Shaping an antibody Fv against a bacterial GYD domain protein

The target is a bacterial GYD domain-containing protein. Its site combines a helical face with a neighbouring stretch of strand, and the binder is an antibody Fv, numbered sequentially along each chain.

Target sequence: MANYVVLMKMTPEGAKNLKDAPKRLAKYNEILAAEGAKITAAYATLGQYDFVAVIEGPEDFAKVAKCSAAISMLGALSTQTMPAMPVTDFFKVVAEI

Starting Fv: VH: EVKLDETGGGLVQPGRPMKLSCVASGFLAFLYYNNWVRQSPEKGLEWVAQINSIGDGGETYYSDSVKGRFTISRDDSKSSVYLQMNNLRAEDMGIYYCTSPNSYYSYWGQGTLVTVSA VL: DVVMTQTPLSLPVSLGDQASISCRSSQSLLDDKGDNGLHWYLQKPGQSPKLLIYKATNRASGVPDRFSGSGSGTDFTLKISRVEAEDLGVYFCSQYLQLPYTFGGGTKLEIK

Computed backbone of the complex, before any changes:
């Protein structure tokens, strides 16, 4: 299991239908759950990006790609997915150098 | 790690109220249907109440045995689910579990014991 | 309400035996997508129920492959190919197709 930080921008379609966001988020959660992933935190943001989420899921690249593609195909979000780790785990990695 | 942590159980006299709390960690409770299920020796596992996910509008549902007495609610910012129990009866005794099923997961807490005794 | 009937109520076994538990519903549990709205749980002594099988046939994460679920509609079976000591406890089926959600009465798996 690994962590992912996802940065999101609304497409024009997503912005026009923003009141549907709760239903869209539920659908994203189901897409993720089908591949063994779950949303652990989510925020609406002001600035360059409109949303940020933290996802815990499998390390399998094909599953990560499938989720990213399926969410993008729904047409409301443009996403950037970053593999991530807790900062304290990063400190342990550095200590072994 | 997913965790559901129930609190608020204990001894209560018949007719009195009690409020149960459930804190979800490792997932966002409002993305799931959240439920209370109770367990007693006499009736086994018994569904009590449901609050729907935010995607389905957070609608609430109750078993016939608790309608009008119990209220399920959720604080989405605290990832917490509550059960307000009014006018408790002996038949309400048991271990109360918070559960958060979806198509692929069924998370259960450790349970909190509710004892109704004169 | 959908009535869930489990048999047997008690299932004594020796370690290494195969075990089979039956669950029958009073109504079909098939949804409009062809999935069965049935879960299997194991409750070990002093613990809460834990999911073993979802949608009648799918093992939950971390569940050993000696557990298998089968059946559709109204008749469902949980099989354990080689019982281990950690498998002992009470097994429940439940339906989540419609409210109120209902549970079987349980099957206690215990050593002879």
């Amino acid at each position: 299991m690994a962590n992912y930080v996802v940065l999101m921008k609304m497409t024009p379609e997503g912005a026009k239908n923003l009141k549907d966001a709760p239903k869209r988020l539920a659908k994203y959660n189901e897409i993720l759950a089908a591949e063994g992933a779950k949303i652990t935190a989510a925020y609406a943001t002001l600035g360059q990006y409109d949303f940020v989420a933290v996802i815990e899921g499998p390390e399998d690249f094909a599953k990560v790609a499938k989720c990213s593609a399926a969410i993008s195909m729904l047409g409301a979000l443009s996403t950037q997915t970053m593999p991530a780790m807790p900062v304290t785990d990063f400190f342990k990695v550095v200590a072994e150098i | 790690e997913v965790k559901l942590d129930e609190t608020g159980g204990g001894l209560v006299q018949p007719g009195r109220p009690m409020k149960l709390s459930c804190v979800a960690s490792g997932f966002l409770a409002f993305l799931y249907y959240n439920n209370w299920v109770r367990q007693s020796p006499e009736k086994g596992l018994e569904w009590v109440a449901q609050i729907n996910s935010i995607g389905d509008g957070g609608e609430t549902y109750y078993s016939d045995s608790v309608k009008g007495r119990f209220t399920i609610s959720r604080d989405d910012s605290k990832s917490s689910v509550y059960l307000q129990m009014n006018n408790l009866r002996a038949e309400d005794m048991g271990i109360y579990y918070c559960t958060s099923p979806n198509s692929y997961y069924s998370y259960w807490g450790q349970g909190t014991l509710v004892t109704v005794s004169a | 309400d959908v009535v869930m009937t489990q048999t047997p109520l008690s299932l004594p076994v020796s370690l290494g035996d195969q075990a089979s538990i039956s669950c029958r519903s009073s109504q079909s549990l098939l949804d409009d997508k062809g999935d069965n709205g049935l879960h299997w749980y194991l409750q070990k002594p002093g613990q809460s129920p834990k999911l073993l099988i979802y949608k009648a046939t799918n093992r939950a994460s971390g569940v050993p492959d000696r557990f298998s679920g089968s059946g559709s509609g109204t008749d469902f079976t949980l099989k354990i190919s080689r019982v281990e000591a950690e498998d002992l406890g009470v097994y429940f089926c439940s339906q989540y197709l419609q409210l109120p959600y209902t549970f079987g009465g349980g099957t206690k798996l215990e050593i002879k």

All structures and effects here come from computational prediction, not from measurement. At the start, VH Leu28 lies against target Ile39, Thr40 and Ala41 in the strand, and VH Val2 against target Lys38. VH Leu31 bridges helix and strand, while VH Tyr104 covers target Ala33 and Ala34. Each variant is built on and compared with the template, the best design so far.

The first variant changes VH glycine 58 to serine in CDR-H2 and VH tyrosine 105 to glutamate in CDR-H3. Gly58 has no stable contact, while Tyr105 rests on target Ala33 and hydrogen-bonds to the backbone of target Gly36. The pair appears to boost predicted binding and enters the template. Neither new residue holds a contact, so the interface does not explain the gain, and neither can take the credit alone.

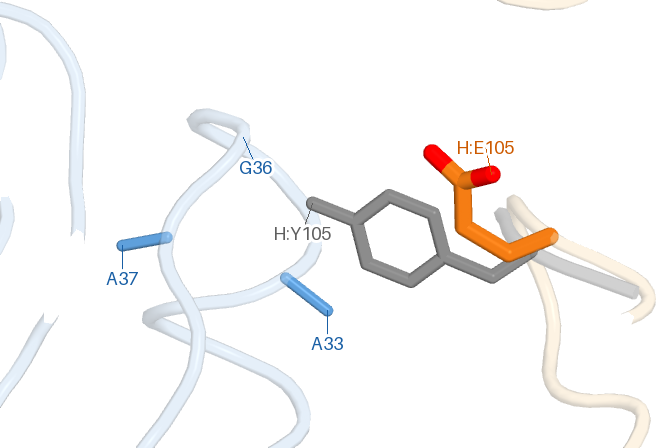
VH tyrosine 105 to glutamate near target Ala33, Gly36 and Ala37, with the old side chain gray, the new one orange and the target blue. Dashes in these pictures mark polar contacts in a single prediction; the text goes by what most predictions agree on, which may be fewer bonds.

Next come VH leucine 31 to phenylalanine in CDR-H1 and VH isoleucine 54 to phenylalanine in CDR-H2. Leu31 nestles against target Leu25, Asn29 and Ile39, and Ile54 against target Pro22. This is likely a far poorer binder than the template. The model cannot place it reliably, perhaps because one or both rings are too bulky for spaces that suit aliphatic side chains.

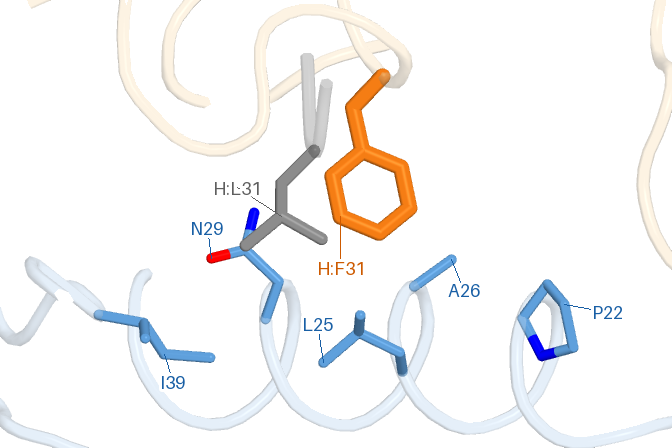
VH leucine 31 to phenylalanine, with target Pro22, Leu25, Ala26, Asn29 and Ile39.

VH glycine 26 to arginine alters a CDR-H1 residue that grazes target Lys38 and Thr40. The variant is predicted to bind much more weakly, and no convincing complex emerges. The loop may need glycine's backbone freedom, or a long cation may be unwelcome near the target's lysine.

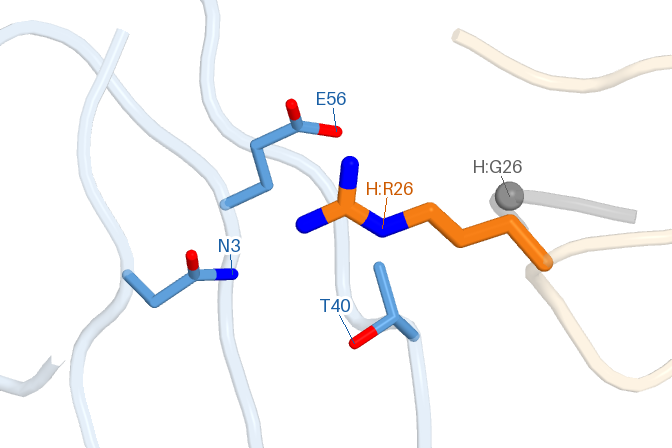
VH glycine 26 to arginine, overlaid on the template's pose, with target Asn3, Thr40 and Glu56.

VH asparagine 52 to alanine in CDR-H2 is paired with VL leucine 97 to tyrosine in CDR-L3, both at positions without lasting target contact. In silico, they should leave affinity about the same. The new residues also stay clear of the target, and the template stands.

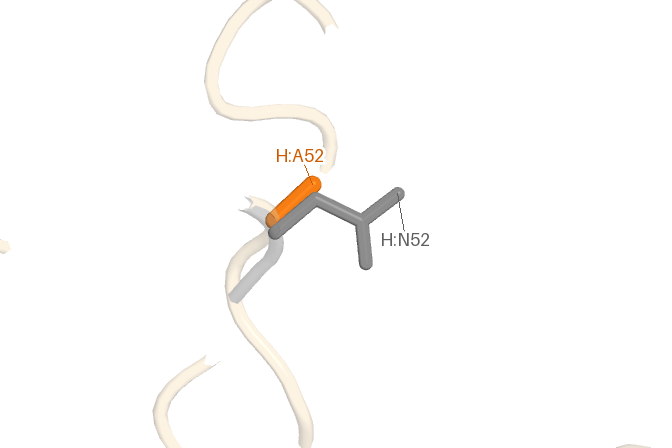
VH asparagine 52 to alanine, with no target residue close enough to draw.

Another variant changes VH tyrosine 32 to arginine in CDR-H1 and VH tyrosine 107 to serine in CDR-H3. Both rings brush target Lys38, and Tyr32 also target Asn29. The substitutions appear to compromise predicted binding severely, leaving the placement uncertain. Lost aromatic support or added positive charge near that lysine could be responsible.

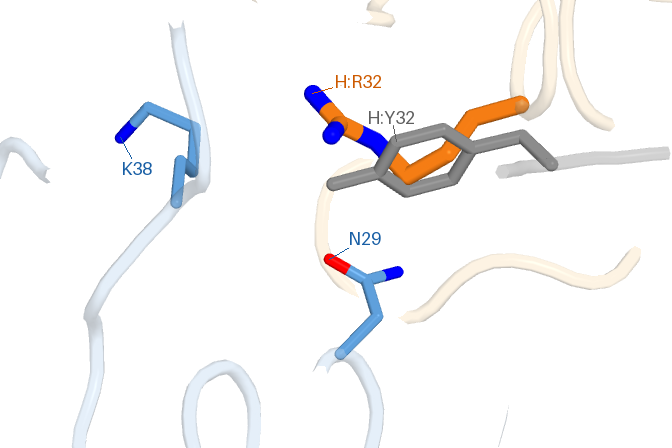
VH tyrosine 32 to arginine, overlaid on the template's pose, with target Asn29 and Lys38.

VH tyrosine 32 to leucine, on its own, replaces the ring that skims target Asn29 and Lys38. The prediction is a far poorer binder, again without a dependable pose. Leucine is uncharged, so the loss of tyrosine itself seems to matter. Given its light contacts, it may serve mainly to brace the loops.

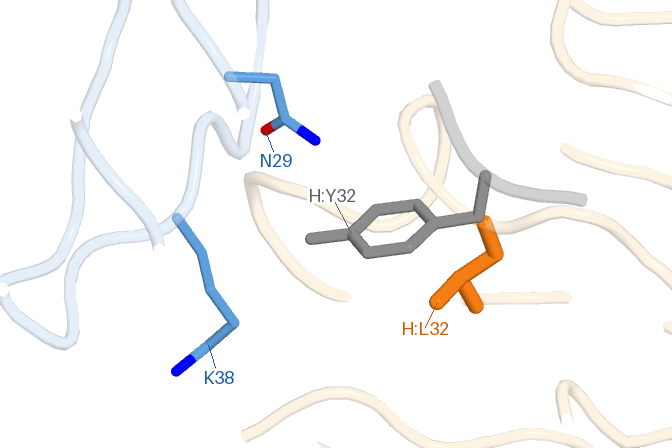
VH tyrosine 32 to leucine, overlaid on the template's pose, with target Asn29 and Lys38.

VH alanine 29 to valine in CDR-H1 and VH serine 53 to asparagine in CDR-H2 change residues with no settled target contact. This variant is predicted to bind more strongly and becomes the template. VH Val29 stays off the target, VH Asn53 just reaches target Ala26, and VH Ser103 gains a hydrogen bond to target Glu30. The loops may sit better against the helix, though the two contributions cannot be separated.

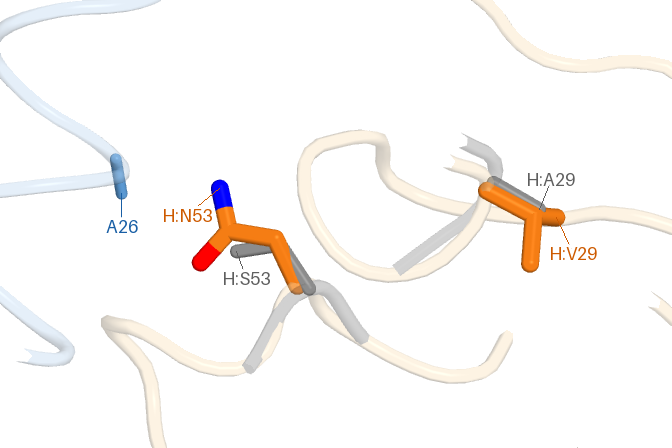
VH serine 53 to asparagine and alanine 29 to valine, with target Ala26.

VH tyrosine 32 to leucine now accompanies VH tyrosine 107 to phenylalanine. Both tyrosines lie at the edge of target Lys38, with Tyr32 also near target Asn29. In silico, this should lower affinity sharply, and no reliable pose results. Leu32 alone gave a large predicted loss earlier, so we learn little about Phe107.

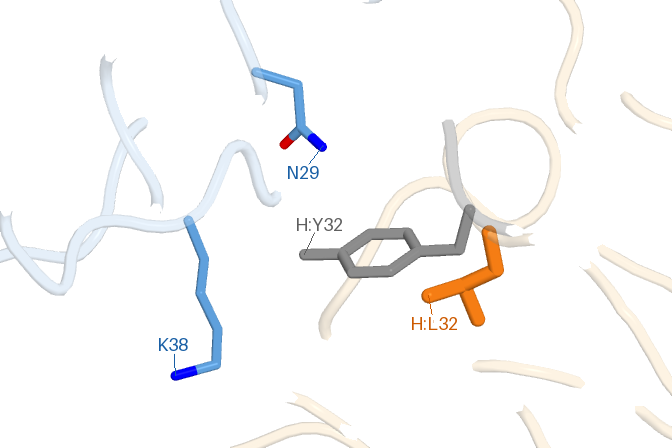
VH tyrosine 32 to leucine, with target Asn29 and Lys38.

VH asparagine 52 to alanine is then combined with VL lysine 33 to aspartate in CDR-L1; neither original residue holds the target. The pair appears neutral for predicted binding and is not kept. Both positions remain out of contact. VH Asp56 gains a salt bridge with target Lys23, which may be too exposed to solvent to contribute much.

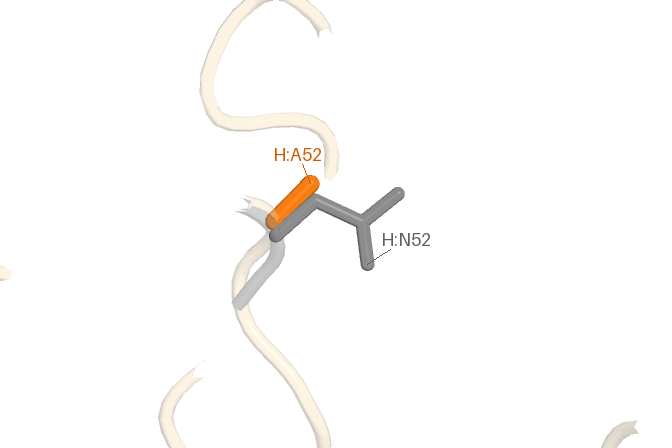
VH asparagine 52 to alanine, with no target residue in drawing range.

VL aspartate 32 to serine removes a CDR-L1 charge that has no regular partner on the target. The modelled binder is likely on par with the template, which stays. Serine finds no partner either, consistent with this loop lying outside the interface.

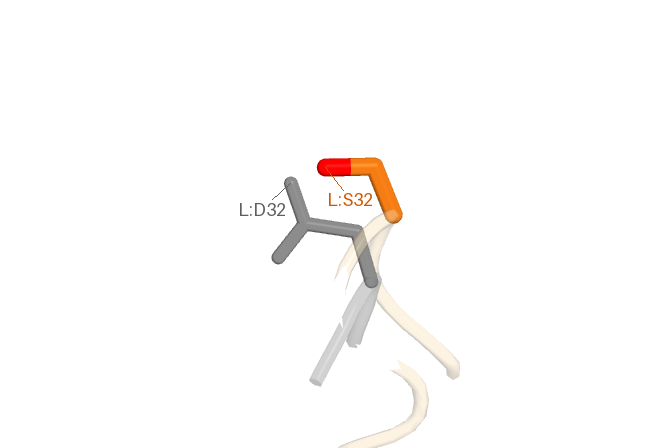
VL aspartate 32 to serine, with no target residue near enough to show.

Taken alone, VH asparagine 52 to alanine trims a side chain that does not engage the target. It is predicted to bind about as strongly as the template and is not adopted. Alanine makes no contact either, and the amide seems dispensable.

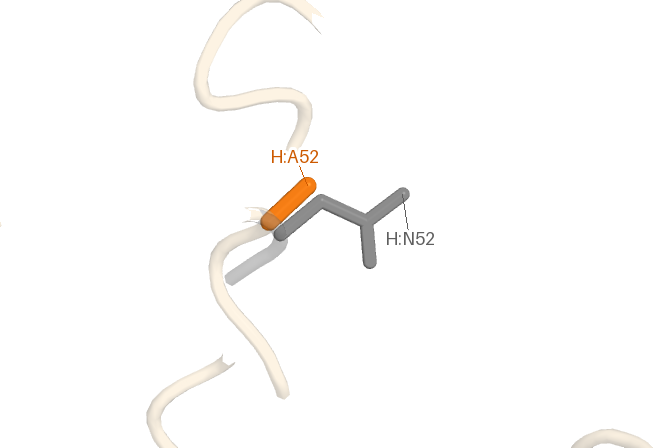
VH asparagine 52 to alanine on its own, with no target residue close enough to draw.

VH tyrosine 32 to valine comes with VH glycine 55 to leucine in CDR-H2. Tyr32 grazes target Asn29 and Lys38, and the Gly55 backbone hydrogen-bonds to target Lys23. In silico, affinity should fall steeply. The pose becomes uncertain, which could reflect the missing ring, crowding against the helix, or both.

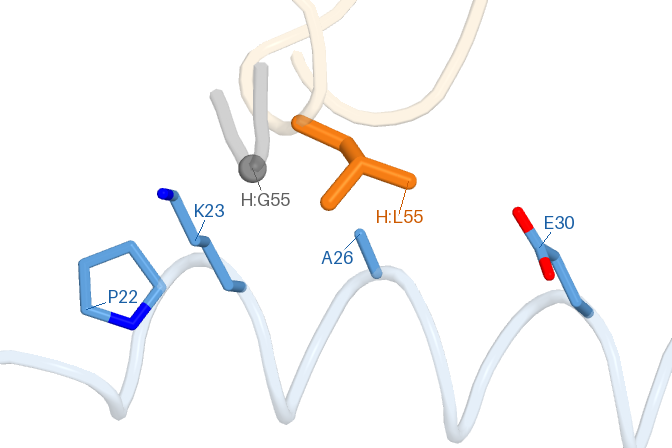
VH glycine 55 to leucine, with target Pro22, Lys23, Ala26 and Glu30.

VH leucine 31 to isoleucine and VH tyrosine 32 to histidine alter CDR-H1 neighbours, the first seated on target Leu25, Asn29 and Ile39, the second skimming target Asn29 and Lys38. Together they appear to compromise predicted binding heavily. Yet VH Ile31 keeps the same partners, and VH Leu28 gains a backbone-to-backbone hydrogen bond with target Ile39. VH His32 brushes only Asn29. The contacts hardly explain so large a drop; earlier results cast suspicion on losing the tyrosine, without clearing isoleucine.

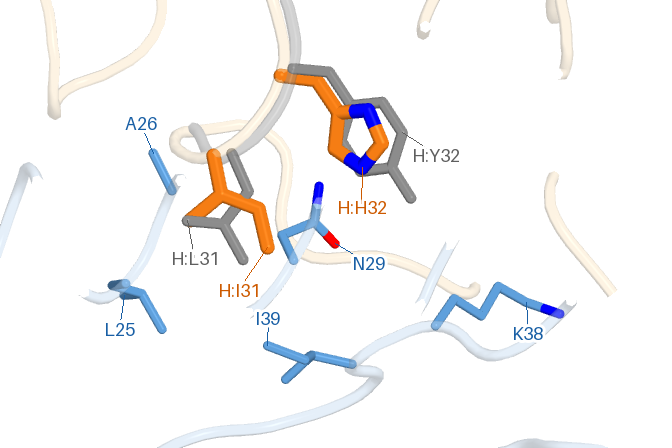
VH leucine 31 to isoleucine and tyrosine 32 to histidine, with target Leu25, Ala26, Asn29, Lys38 and Ile39.

VH glycine 55 to asparagine adds a side chain where the backbone bonds to target Lys23. The prediction is a much poorer binder than the template. Asn55 leans on target Lys23 and Ala26 without that bond, and VH Phe30 settles onto target Leu25. Meanwhile VH Leu31 loses target Ile39, and VH Ser103 loses its bond to target Glu30. A side chain here probably shifts the whole Fv, which would also fit the leucine variant.

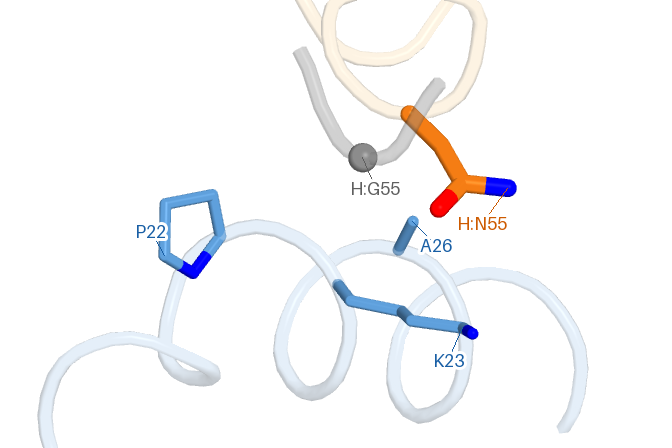
VH glycine 55 to asparagine, with target Pro22, Lys23 and Ala26.

VH proline 101 to leucine changes a CDR-H3 residue with no persistent target contact. This variant is predicted to bind more strongly and becomes the template. Leu101 stays off the target too, but VH Asn102 now packs against target Glu30, and VH Glu105 against target Ala33. Removing proline's backbone constraint plausibly lets the loop settle onto the helix.

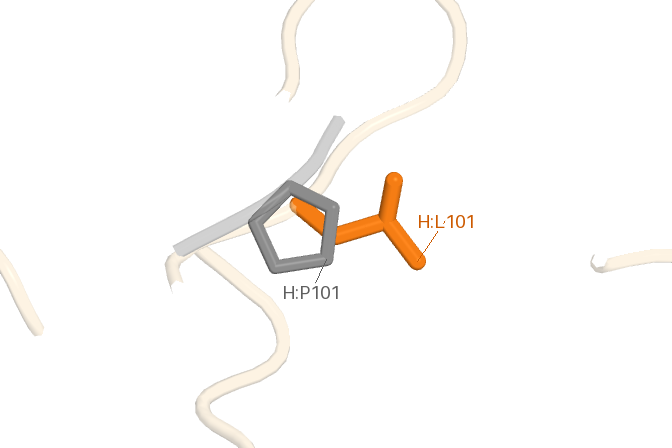
VH proline 101 to leucine, with no target residue in drawing range.

VH valine 29 to alanine reverts a noncontacting residue, while VH glutamate 105 to phenylalanine replaces one resting on target Ala33. In silico, these should not appreciably alter affinity, and the template stands. VH Ala29 makes no contact, and VH Phe105 covers target Ala33 and Gly36. This edge of the site seems to accept either an acid or a ring, unless the substitutions offset each other.

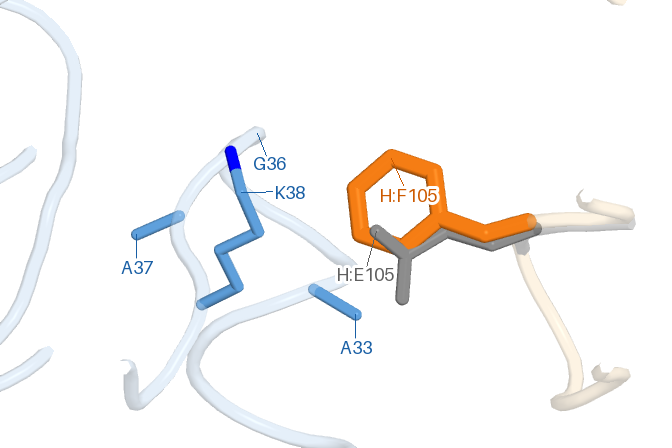
VH glutamate 105 to phenylalanine, with target Ala33, Gly36, Ala37 and Lys38.

VH phenylalanine 30 to tyrosine in CDR-H1 is paired with VL leucine 30 to valine in CDR-L1. The phenylalanine brushes target Leu25, and the leucine has no steady contact. The pair appears neutral for predicted binding and is not retained. VH Tyr30 grazes target Leu25 and Ala42, probably too lightly to matter, and VL Val30 stays away.

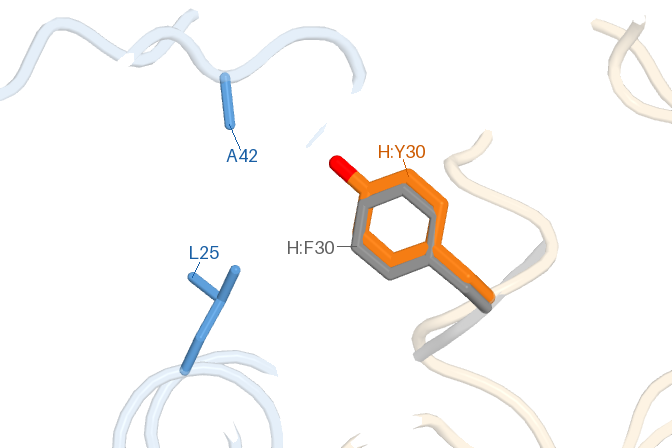
VH phenylalanine 30 to tyrosine, with target Leu25 and Ala42.

The best design overall carries VH alanine 29 to valine, serine 53 to asparagine, glycine 58 to serine, proline 101 to leucine and tyrosine 105 to glutamate, with VL unchanged. It is predicted to bind far better than the start, through a confidently modelled interface.

Final Fv: VH: EVKLDETGGGLVQPGRPMKLSCVASGFLVFLYYNNWVRQSPEKGLEWVAQINNIGDGSETYYSDSVKGRFTISRDDSKSSVYLQMNNLRAEDMGIYYCTSLNSYESYWGQGTLVTVSA VL: DVVMTQTPLSLPVSLGDQASISCRSSQSLLDDKGDNGLHWYLQKPGQSPKLLIYKATNRASGVPDRFSGSGSGTDFTLKISRVEAEDLGVYFCSQYLQLPYTFGGGTKLEIK

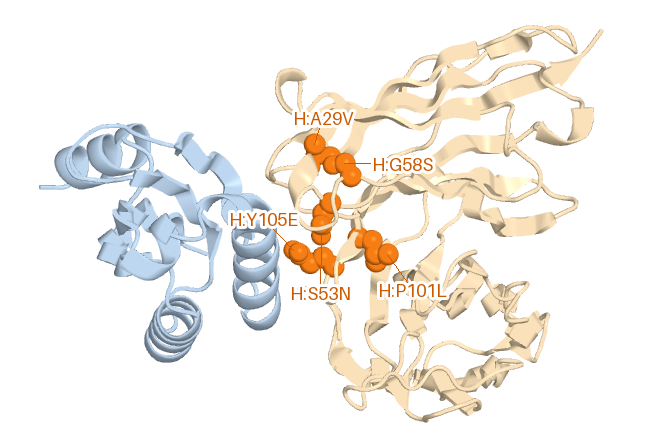
The final complex, with the target pale blue, the binder pale orange and side chains that differ from the start as orange spheres.

For this target, the predictions favor an interface carried by VH. Aliphatic side chains take much of the load: VH Val2 on target Lys38, VH Leu28 on target Ile39 through Ala41, VH Leu31 between target Leu25, Asn29 and Ile39, and VH Ile54 on target Pro22. In CDR-H3, the polar Asn102 and Ser103 meet target Glu30, with the serine supplying hydrogen bonding, while the Tyr104 ring covers target Ala33 and Ala34. Leucine is favored over proline at VH 101, and VH 105 seems more permissive.

The predictions also favor keeping VH Gly26, Tyr32 and Gly55, whose modest contacts understate their apparent importance. They argue against phenylalanines at VH 31 and 54 together, and show no benefit from the VL substitutions tried. The best prospects seem to lie in preserving the hydrophobic contacts while adjusting nearby residues that shape the loops.